# Fitting a nanobody to the helices of a hemerythrin domain

How does a binder hold on to a surface rich in charged and polar side chains that are already comfortable in water? That is the problem posed by this helical site on a bacterial hemerythrin HHE cation binding region. All structures and binding outcomes here are computed, not measured.

The target: MKRCPALRNLSNEHHQGLVLAKRAKRAAGTEDAQRVWQEIRDRFAAELEPHFRAEENGLLPALERIGKAGLVQQTLDEHTELRRLVGENSAPAMTGFAELLERHIRFEERELFETAQQELSPAELDKLAH

The starting nanobody: QVQLQESGGGLVQAGGSLRLSCAASGTTVSSNNMGWYRQAPGKQREWVAGITFFGRIRYADFVKGRFTISRDNAKNTVFLQMNSLKPEDTAVYYCNRNAYVDGGDPDPWGKGTQVTVSS

Backbone model:
């Protein structure tokens, strides 16, 4: 299904998030791990944190209003865990972050954004434009 | 091939306890979001409890305080400990992947395990 205009910017940002997850996976266990992890933590602050806040302030309240509390709660739980992991300077945190970030983005594309696109009114979708 | 096998159901008097098991093969429970659903005769299947692959747990409102979801990664098994059972808990119970919350997109359902609570 084609991503609607209201979600397109968020969905484009997911591509960058997948690139970060792939970089974290590749660097884990190598001599570059700490340098790459610090770069990822900086890019999380610059790019993913604003992305999470846009979802939390617009999309998630809209989905809650139409009875999608389960999907909203999963999104928030995963955002909380990603924020926790990125705050830890450790190899387990880097590995856990890479795994969760990829799964989180796929959950958002396949379930959260699909549900939003299909079930929010056009007026509510227009309000979510980024 | 991924298979999930529910077991541990049975007949129990109200106030009693049962422990359901969900044994996985072809995948690992530690790498999946897992959860339990139930379906009573003539009713829609309803979500009961879920656990993320990273260990976060949620329950449906009707369950709070009586059931506990857990997993044992070494046994590749998810459990549902059900205490203080009531006749309205009578249902077939199913486990599934991608079932951390109500409204997810779980895989096709297995046979489940019957729980019958007599008054």
């Amino acid at each position: 299904m084609k991503r609607c205009p209201a979600l397109r910017n968020l969905s484009n940002e997911h591509h960058q998030g997948l690139v970060l997850a792939k970089r974290a996976k590749r660097a884990a266990g190598t001599e570059d791990a700490q340098r790459v992890w610090q770069e990822i933590r900086d890019r999380f602050a610059a790019e993913l944190e604003p992305h999470f806040r846009a979802e939390e302030n617009g999309l998630l309240p809209a989905l809650e209003r139409i009875g999608k509390a389960g999907l909203v709660q999963q999104t928030l739980d995963e955002h909380t865990e990603l924020r926790r992991l990125v705050g830890e300077n450790s190899a387990p945190a880097m590995t856990g972050f890479a795994e969760l970030l990829e799964r989180h983005i796929r959950f958002e594309e396949r379930e959260l954004f699909e549900t939003a696109q299909q079930e929010l009114s056009p007026a509510e979708l227009d309000k979510l434009a980024h | 091939q991924v298979q999930l096998q529910e077991s541990g159901g049975g007949l129990v008097q109200a106030g009693g306890s049962l422990r359901l098991s969900c044994a996985a093969s072809g995948t690992t429970v530690s790498s999946n979001n897992m959860g339990w659903y139930r379906q009573a005769p003539g009713k829609q299947r309803e979500w009961v409890a879920g656990i993320t692959f990273f260990g976060r747990i949620r329950y449906a409102d009707f369950v709070k305080g009586r059931f506990t979801i857990s997993r044992d990664n070494a046994k590749n098994t998810v459990f549902l400990q059900m205490n203080s059972l009531k006749p309205e808990d009578t249902a077939v119970y199913y486990c599934n992947r991608n079932a951390y919350v109500d409204g997810g997109d779980p895989d096709p359902w297995g046979k489940g395990t019957q729980v019958t609570v007599s008054s």

Numbering runs sequentially along each chain, not by an antibody scheme. At the start, the binder's CDR1 reaches target R103, its CDR2 spans the stretch from Q73 to R103, and its CDR3 meets G70, Q74, D77 and E111. Each design is compared with its parent, the best design so far.

## 1. N32D and V101P

Binder N32, in CDR1, has no steady contact, while V101, in CDR3, rests against target G70 and Q74. Given N32D and V101P, the model expects improved binding, and both carry forward.

D32 only grazes target R103, and P101 keeps G70. Binder Y100 gains Q73, while D102 settles against G70 and hydrogen-bonds to its backbone. Proline may stiffen the loop usefully and aspartate may complement the arginine, but their contributions cannot be separated.

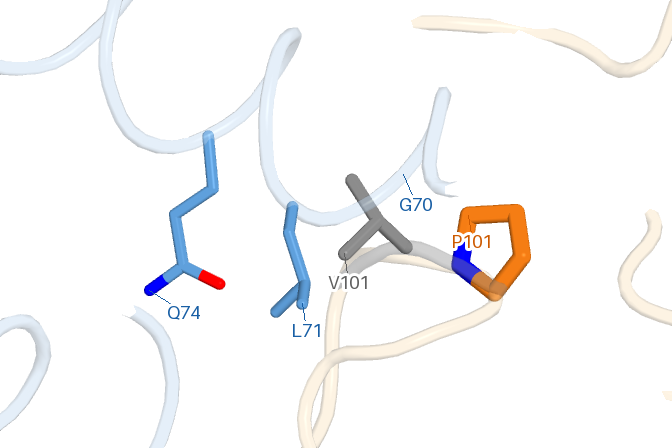
V101P beside target G70, L71 and Q74, with the old side chain gray, the new one orange and target residues blue. In every panel, a dashed line is a polar contact in that particular model; the text follows the consensus of the predictions, so the two can differ.

## 2. F54H and P101D

Binder F54, in CDR2, lies against target E78, E81 and L100, and P101 against G70. In this variant, the predicted hold is much weaker.

No reliable pose emerges. Histidine offers less nonpolar surface, and aspartate gives up proline's rigidity; either could be responsible.

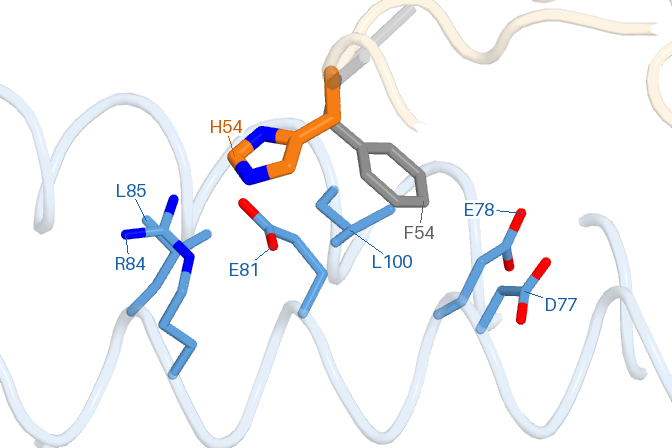
F54H laid onto the parent's pose, near target E78, E81 and L100.

## 3. P101L and D102E

Binder P101 and D102 both touch target G70, and D102 hydrogen-bonds to the backbone of G70 and L71. These edits yield a binder predicted to grip far less firmly than the parent.

The model cannot place it with confidence. Both side chains are longer, which may suit a loop lying so close to the target backbone poorly.

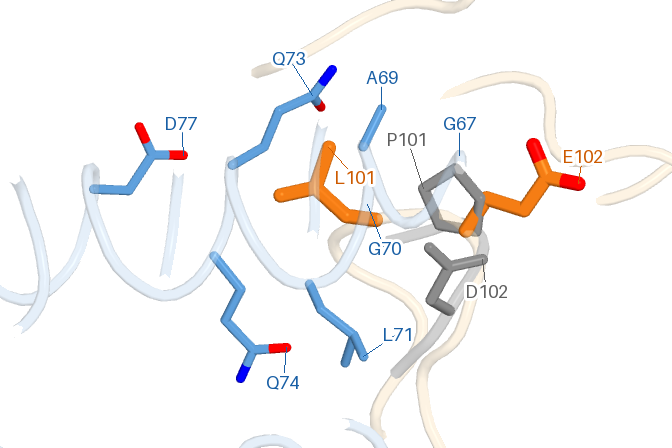
P101L and D102E laid onto the parent's pose, near target G70 and L71.

## 4. Y100F and G104P

In CDR3, Y100 lies along target Q73, Q74 and D77, hydrogen-bonding to D77, while G104 brushes E111. As a result of these edits, much predicted affinity is lost.

The pose becomes uncertain. Phenylalanine lacks tyrosine's hydrogen-bonding hydroxyl, and proline restricts a backbone that glycine left flexible. Either change might be costly.

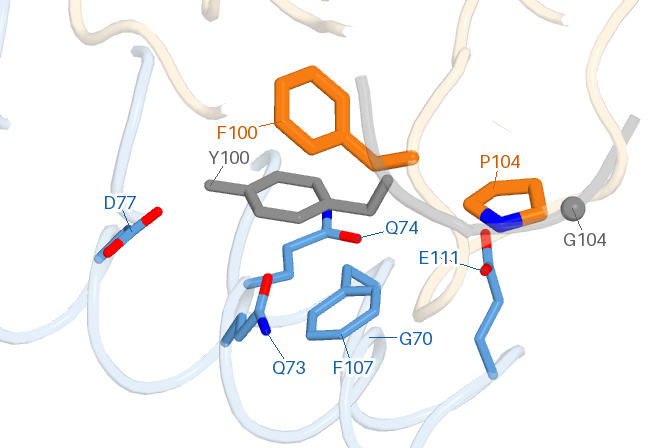
Y100F and G104P laid onto the parent's pose, near target Q74, D77 and E111.

## 5. D102G

Binder D102 sits against target G70 and bonds to the backbone there and at L71. D102G leaves the modelled hold looser than the parent's.

Glycine makes no lasting contact. This single edit suggests that the aspartate anchors CDR3, plausibly by accepting hydrogen bonds from exposed amides at the start of a target helix.

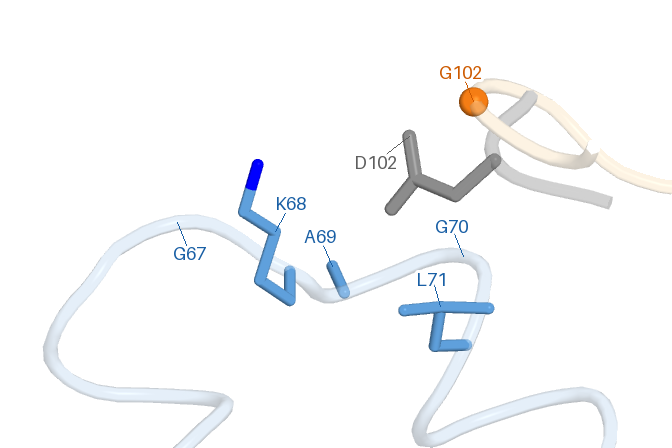
D102G beside target K68, G70 and L71.

## 6. D32Y and P101S

Binder D32 lightly touches target R103, and P101 meets G70. Given D32Y and P101S, the model expects greatly diminished binding.

It finds no convincing arrangement. Tyrosine replaces a small negative group with a bulky ring, while serine may loosen CDR3; this pair cannot tell us which matters.

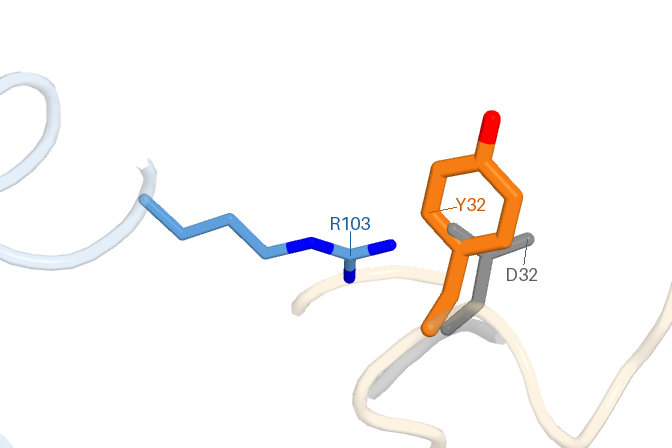
D32Y laid onto the parent's pose, near target R103.

## 7. F54Y

Binder F54 lies against target E78, E81 and L100. In the F54Y variant, the predicted hold is stronger, and this becomes the parent.

Tyrosine touches the same residues, so the contacts do not explain the gain. Perhaps its hydroxyl is more comfortable near the glutamates while its ring still covers the leucine.

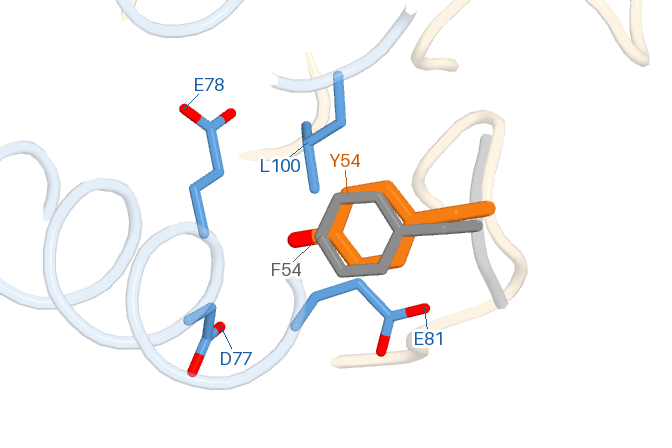
F54Y among target D77, E78, E81 and L100.

## 8. Y100A and D102E

Binder Y100 spans target Q73, Q74 and D77. In this parent, D102 touches K68, G70 and L71 and bonds to the backbone of A69 and G70. Editing both yields a binder predicted to grip far less firmly.

No dependable pose remains. Alanine removes the ring and its hydroxyl, and glutamate, though still negative, may overshoot the backbone amides.

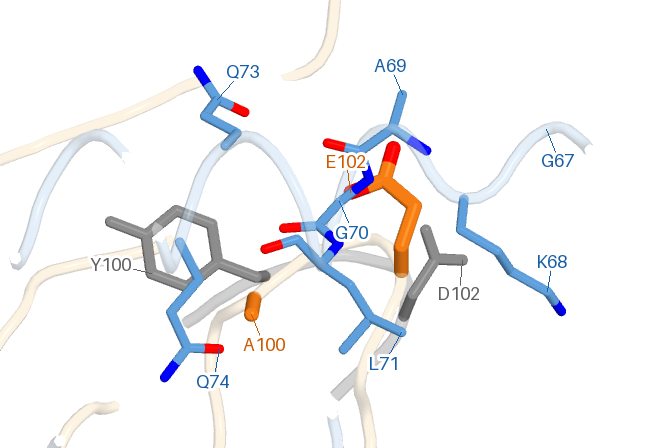
Y100A and D102E laid onto the parent's pose, near target G70, Q73 and Q74.

## 9. F53Y and Y54N

In CDR2, F53 leans on target E99, L100 and R103, and Y54 on E78, E81 and L100. With these edits, predicted affinity drops steeply.

The docking is unresolved. F53Y merely adds a hydroxyl, whereas Y54N removes a ring, making it the likelier cause, though neither is tested alone.

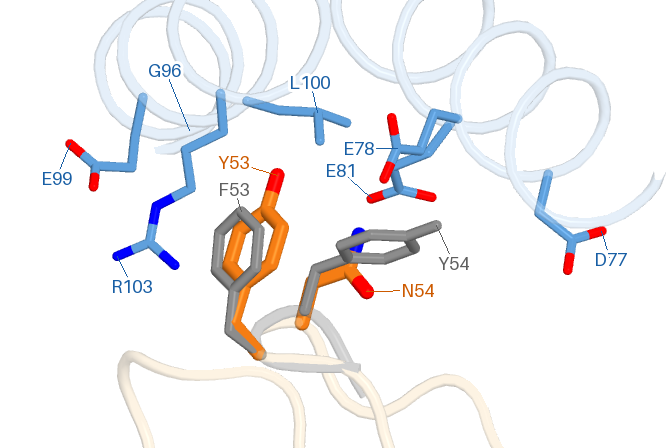
F53Y and Y54N laid onto the parent's pose, near target E81, L100 and R103.

## 10. F53P

Binder F53 covers target L100, E99 and R103. F53P leaves the computed hold far looser than the parent's.

The model settles on no trustworthy pose. Proline removes the aromatic face and constrains the backbone, so the cost could lie in packing, loop shape or both.

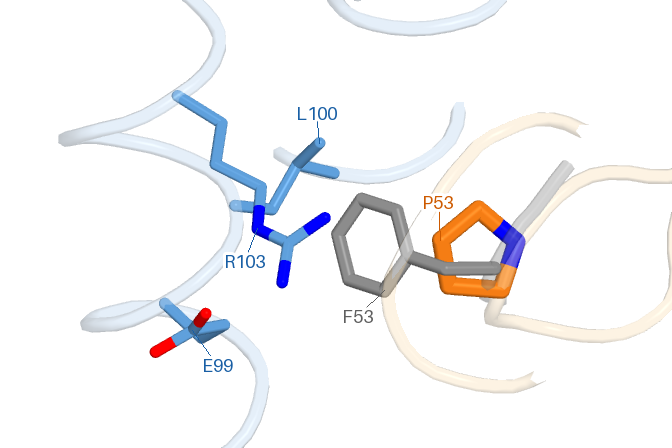
F53P laid onto the parent's pose, near target E99, L100 and R103.

## 11. F53L and P101A

Binder F53 again starts against target E99, L100 and R103, and P101 against G70. Given F53L and P101A, the model expects much poorer binding.

The placement is unreliable. Leucine is hydrophobic but lacks a flat face to lay against an arginine, although losing the proline could also explain the result.

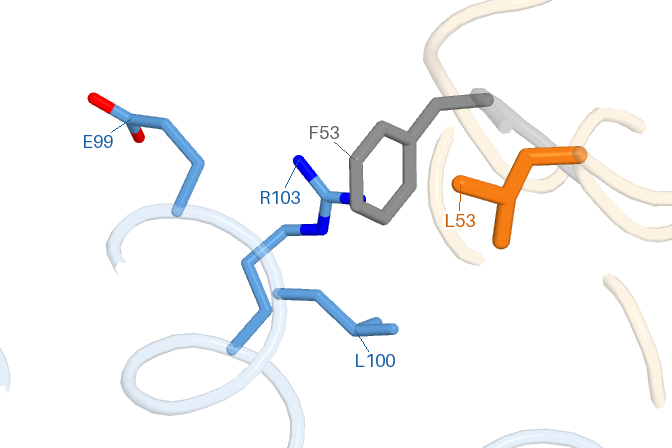
F53L beside target E99, L100 and R103.

## 12. Y54W

Binder Y54 nestles against target E78, E81 and L100. In the Y54W variant, the predicted hold is weaker.

Tryptophan keeps those partners and adds D77, but binder R56 stops packing against D77. The larger ring seems to crowd its neighbour, so an added contact need not be a net gain.

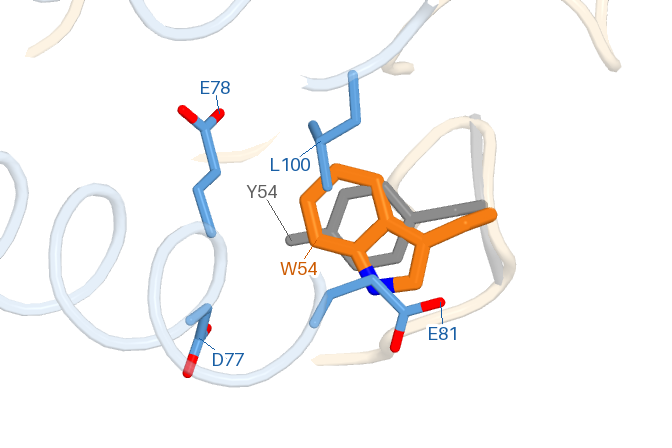
Y54W among target D77, E78, E81 and L100.

## 13. D32Y and Y54F

Binder D32 skims target R103, while Y54 meets E78, E81 and L100. These edits yield a binder predicted to grip much less firmly than the parent.

There is no credible pose. Since Y54F simply restores the phenylalanine of design 1, which docks, D32Y is probably the main cause. A position with little contact may still have no room for a ring.

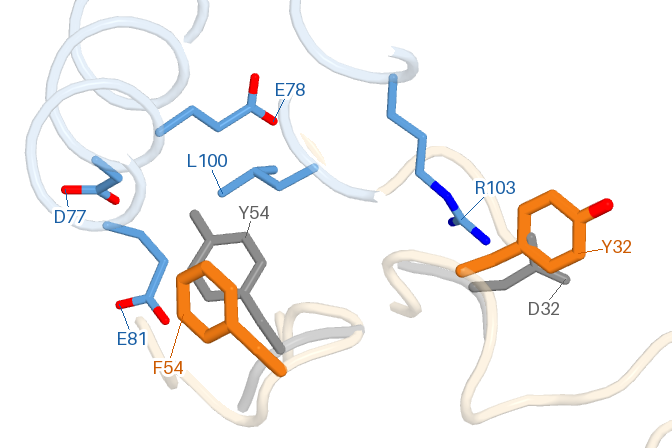
D32Y and Y54F laid onto the parent's pose, near target E78, E81, L100 and R103.

## 14. F53Y and R56Y

Binder F53 touches target E99, L100 and R103, while R56, also in CDR2, packs and forms a salt bridge with D77. As a result of these edits, predicted affinity is gained, and both carry forward.

Y53 retains L100 and R103. Y56 stretches across D77, T80 and E81, hydrogen-bonding to both the side chain and backbone of E81. That broader fit may outweigh the lost salt bridge, especially as binder R58 still pairs with D77, but neither edit is isolated. The tolerance of Y53 also points further toward Y54N in design 9.

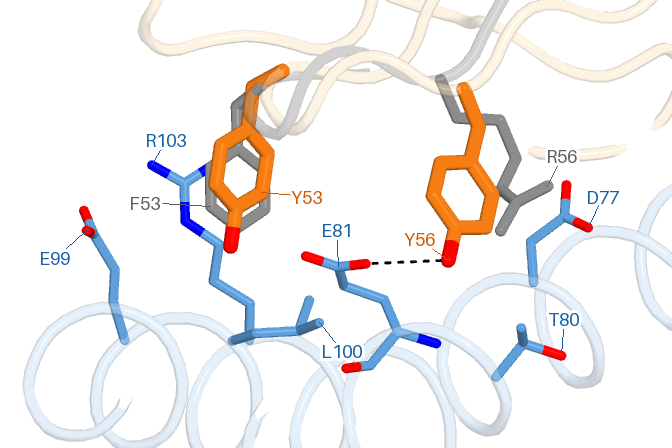
F53Y and R56Y beside target D77, T80, E81, L100 and R103.

## 15. Y54G and D102G

Binder Y54 contacts target E78, E81 and L100, while D102 touches K68 and G70 and bonds to the backbone of G70 and L71. These edits leave the modelled hold far looser than the parent's.

No clear pose survives. D102G is already unfavorable alone, and stripping the ring from CDR2 probably compounds the loss.

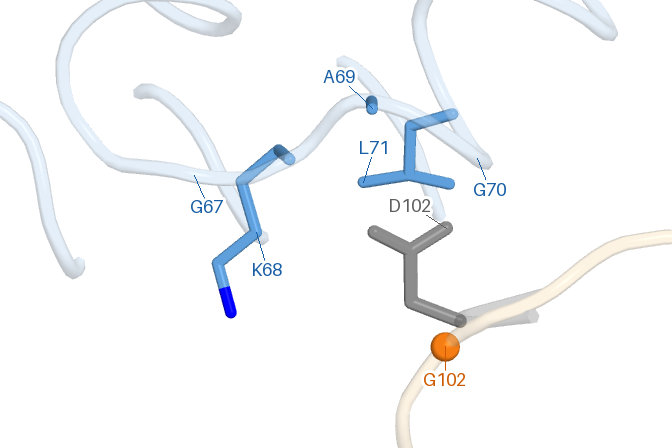
D102G laid onto the parent's pose, near target K68, G70 and L71.

## What this target wants

The best binder is design 14, carrying N32D, F53Y, F54Y, R56Y and V101P. It has a confidently modelled interface and is predicted to bind far better than the start.

Its sequence: QVQLQESGGGLVQAGGSLRLSCAASGTTVSSDNMGWYRQAPGKQREWVAGITYYGYIRYADFVKGRFTISRDNAKNTVFLQMNSLKPEDTAVYYCNRNAYPDGGDPDPWGKGTQVTVSS

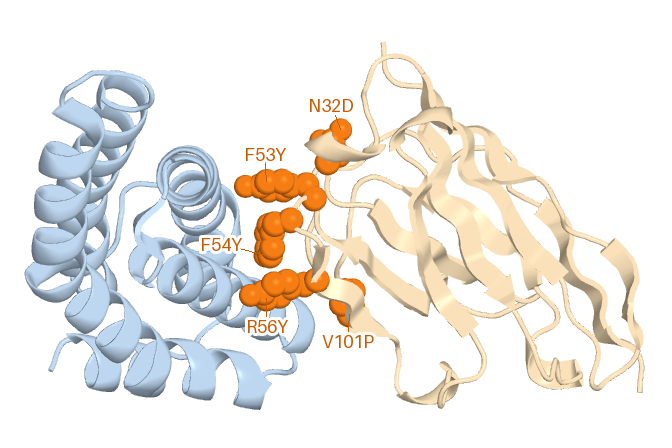
The final complex, with the target pale blue, the binder pale orange and side chains that differ from the start as orange spheres.

The predictions favor aromatic rings with polar tips. In CDR2, that means tyrosine or phenylalanine at 53 against target L100 and R103, tyrosine at 54 between L100 and the glutamates, and tyrosine at 56 along D77, T80 and E81. Binder R58 supplies the salt bridge to D77.

In CDR3, they favor keeping Y100 bonded to target D77, a compact proline at 101 over G70, and aspartate at 102 against the backbone of G70 and L71. Backbone hydrogen bonds from binder S31 to target R103 and from binder G104 to target E111 complete the interface.

They argue against proline at 53, tryptophan at 54, glycine at 102 and probably tyrosine at 32. Dropping the ring at 53 or 54, replacing Y100 or P101, and lengthening D102 also look unfavorable, although most of that evidence comes from paired edits.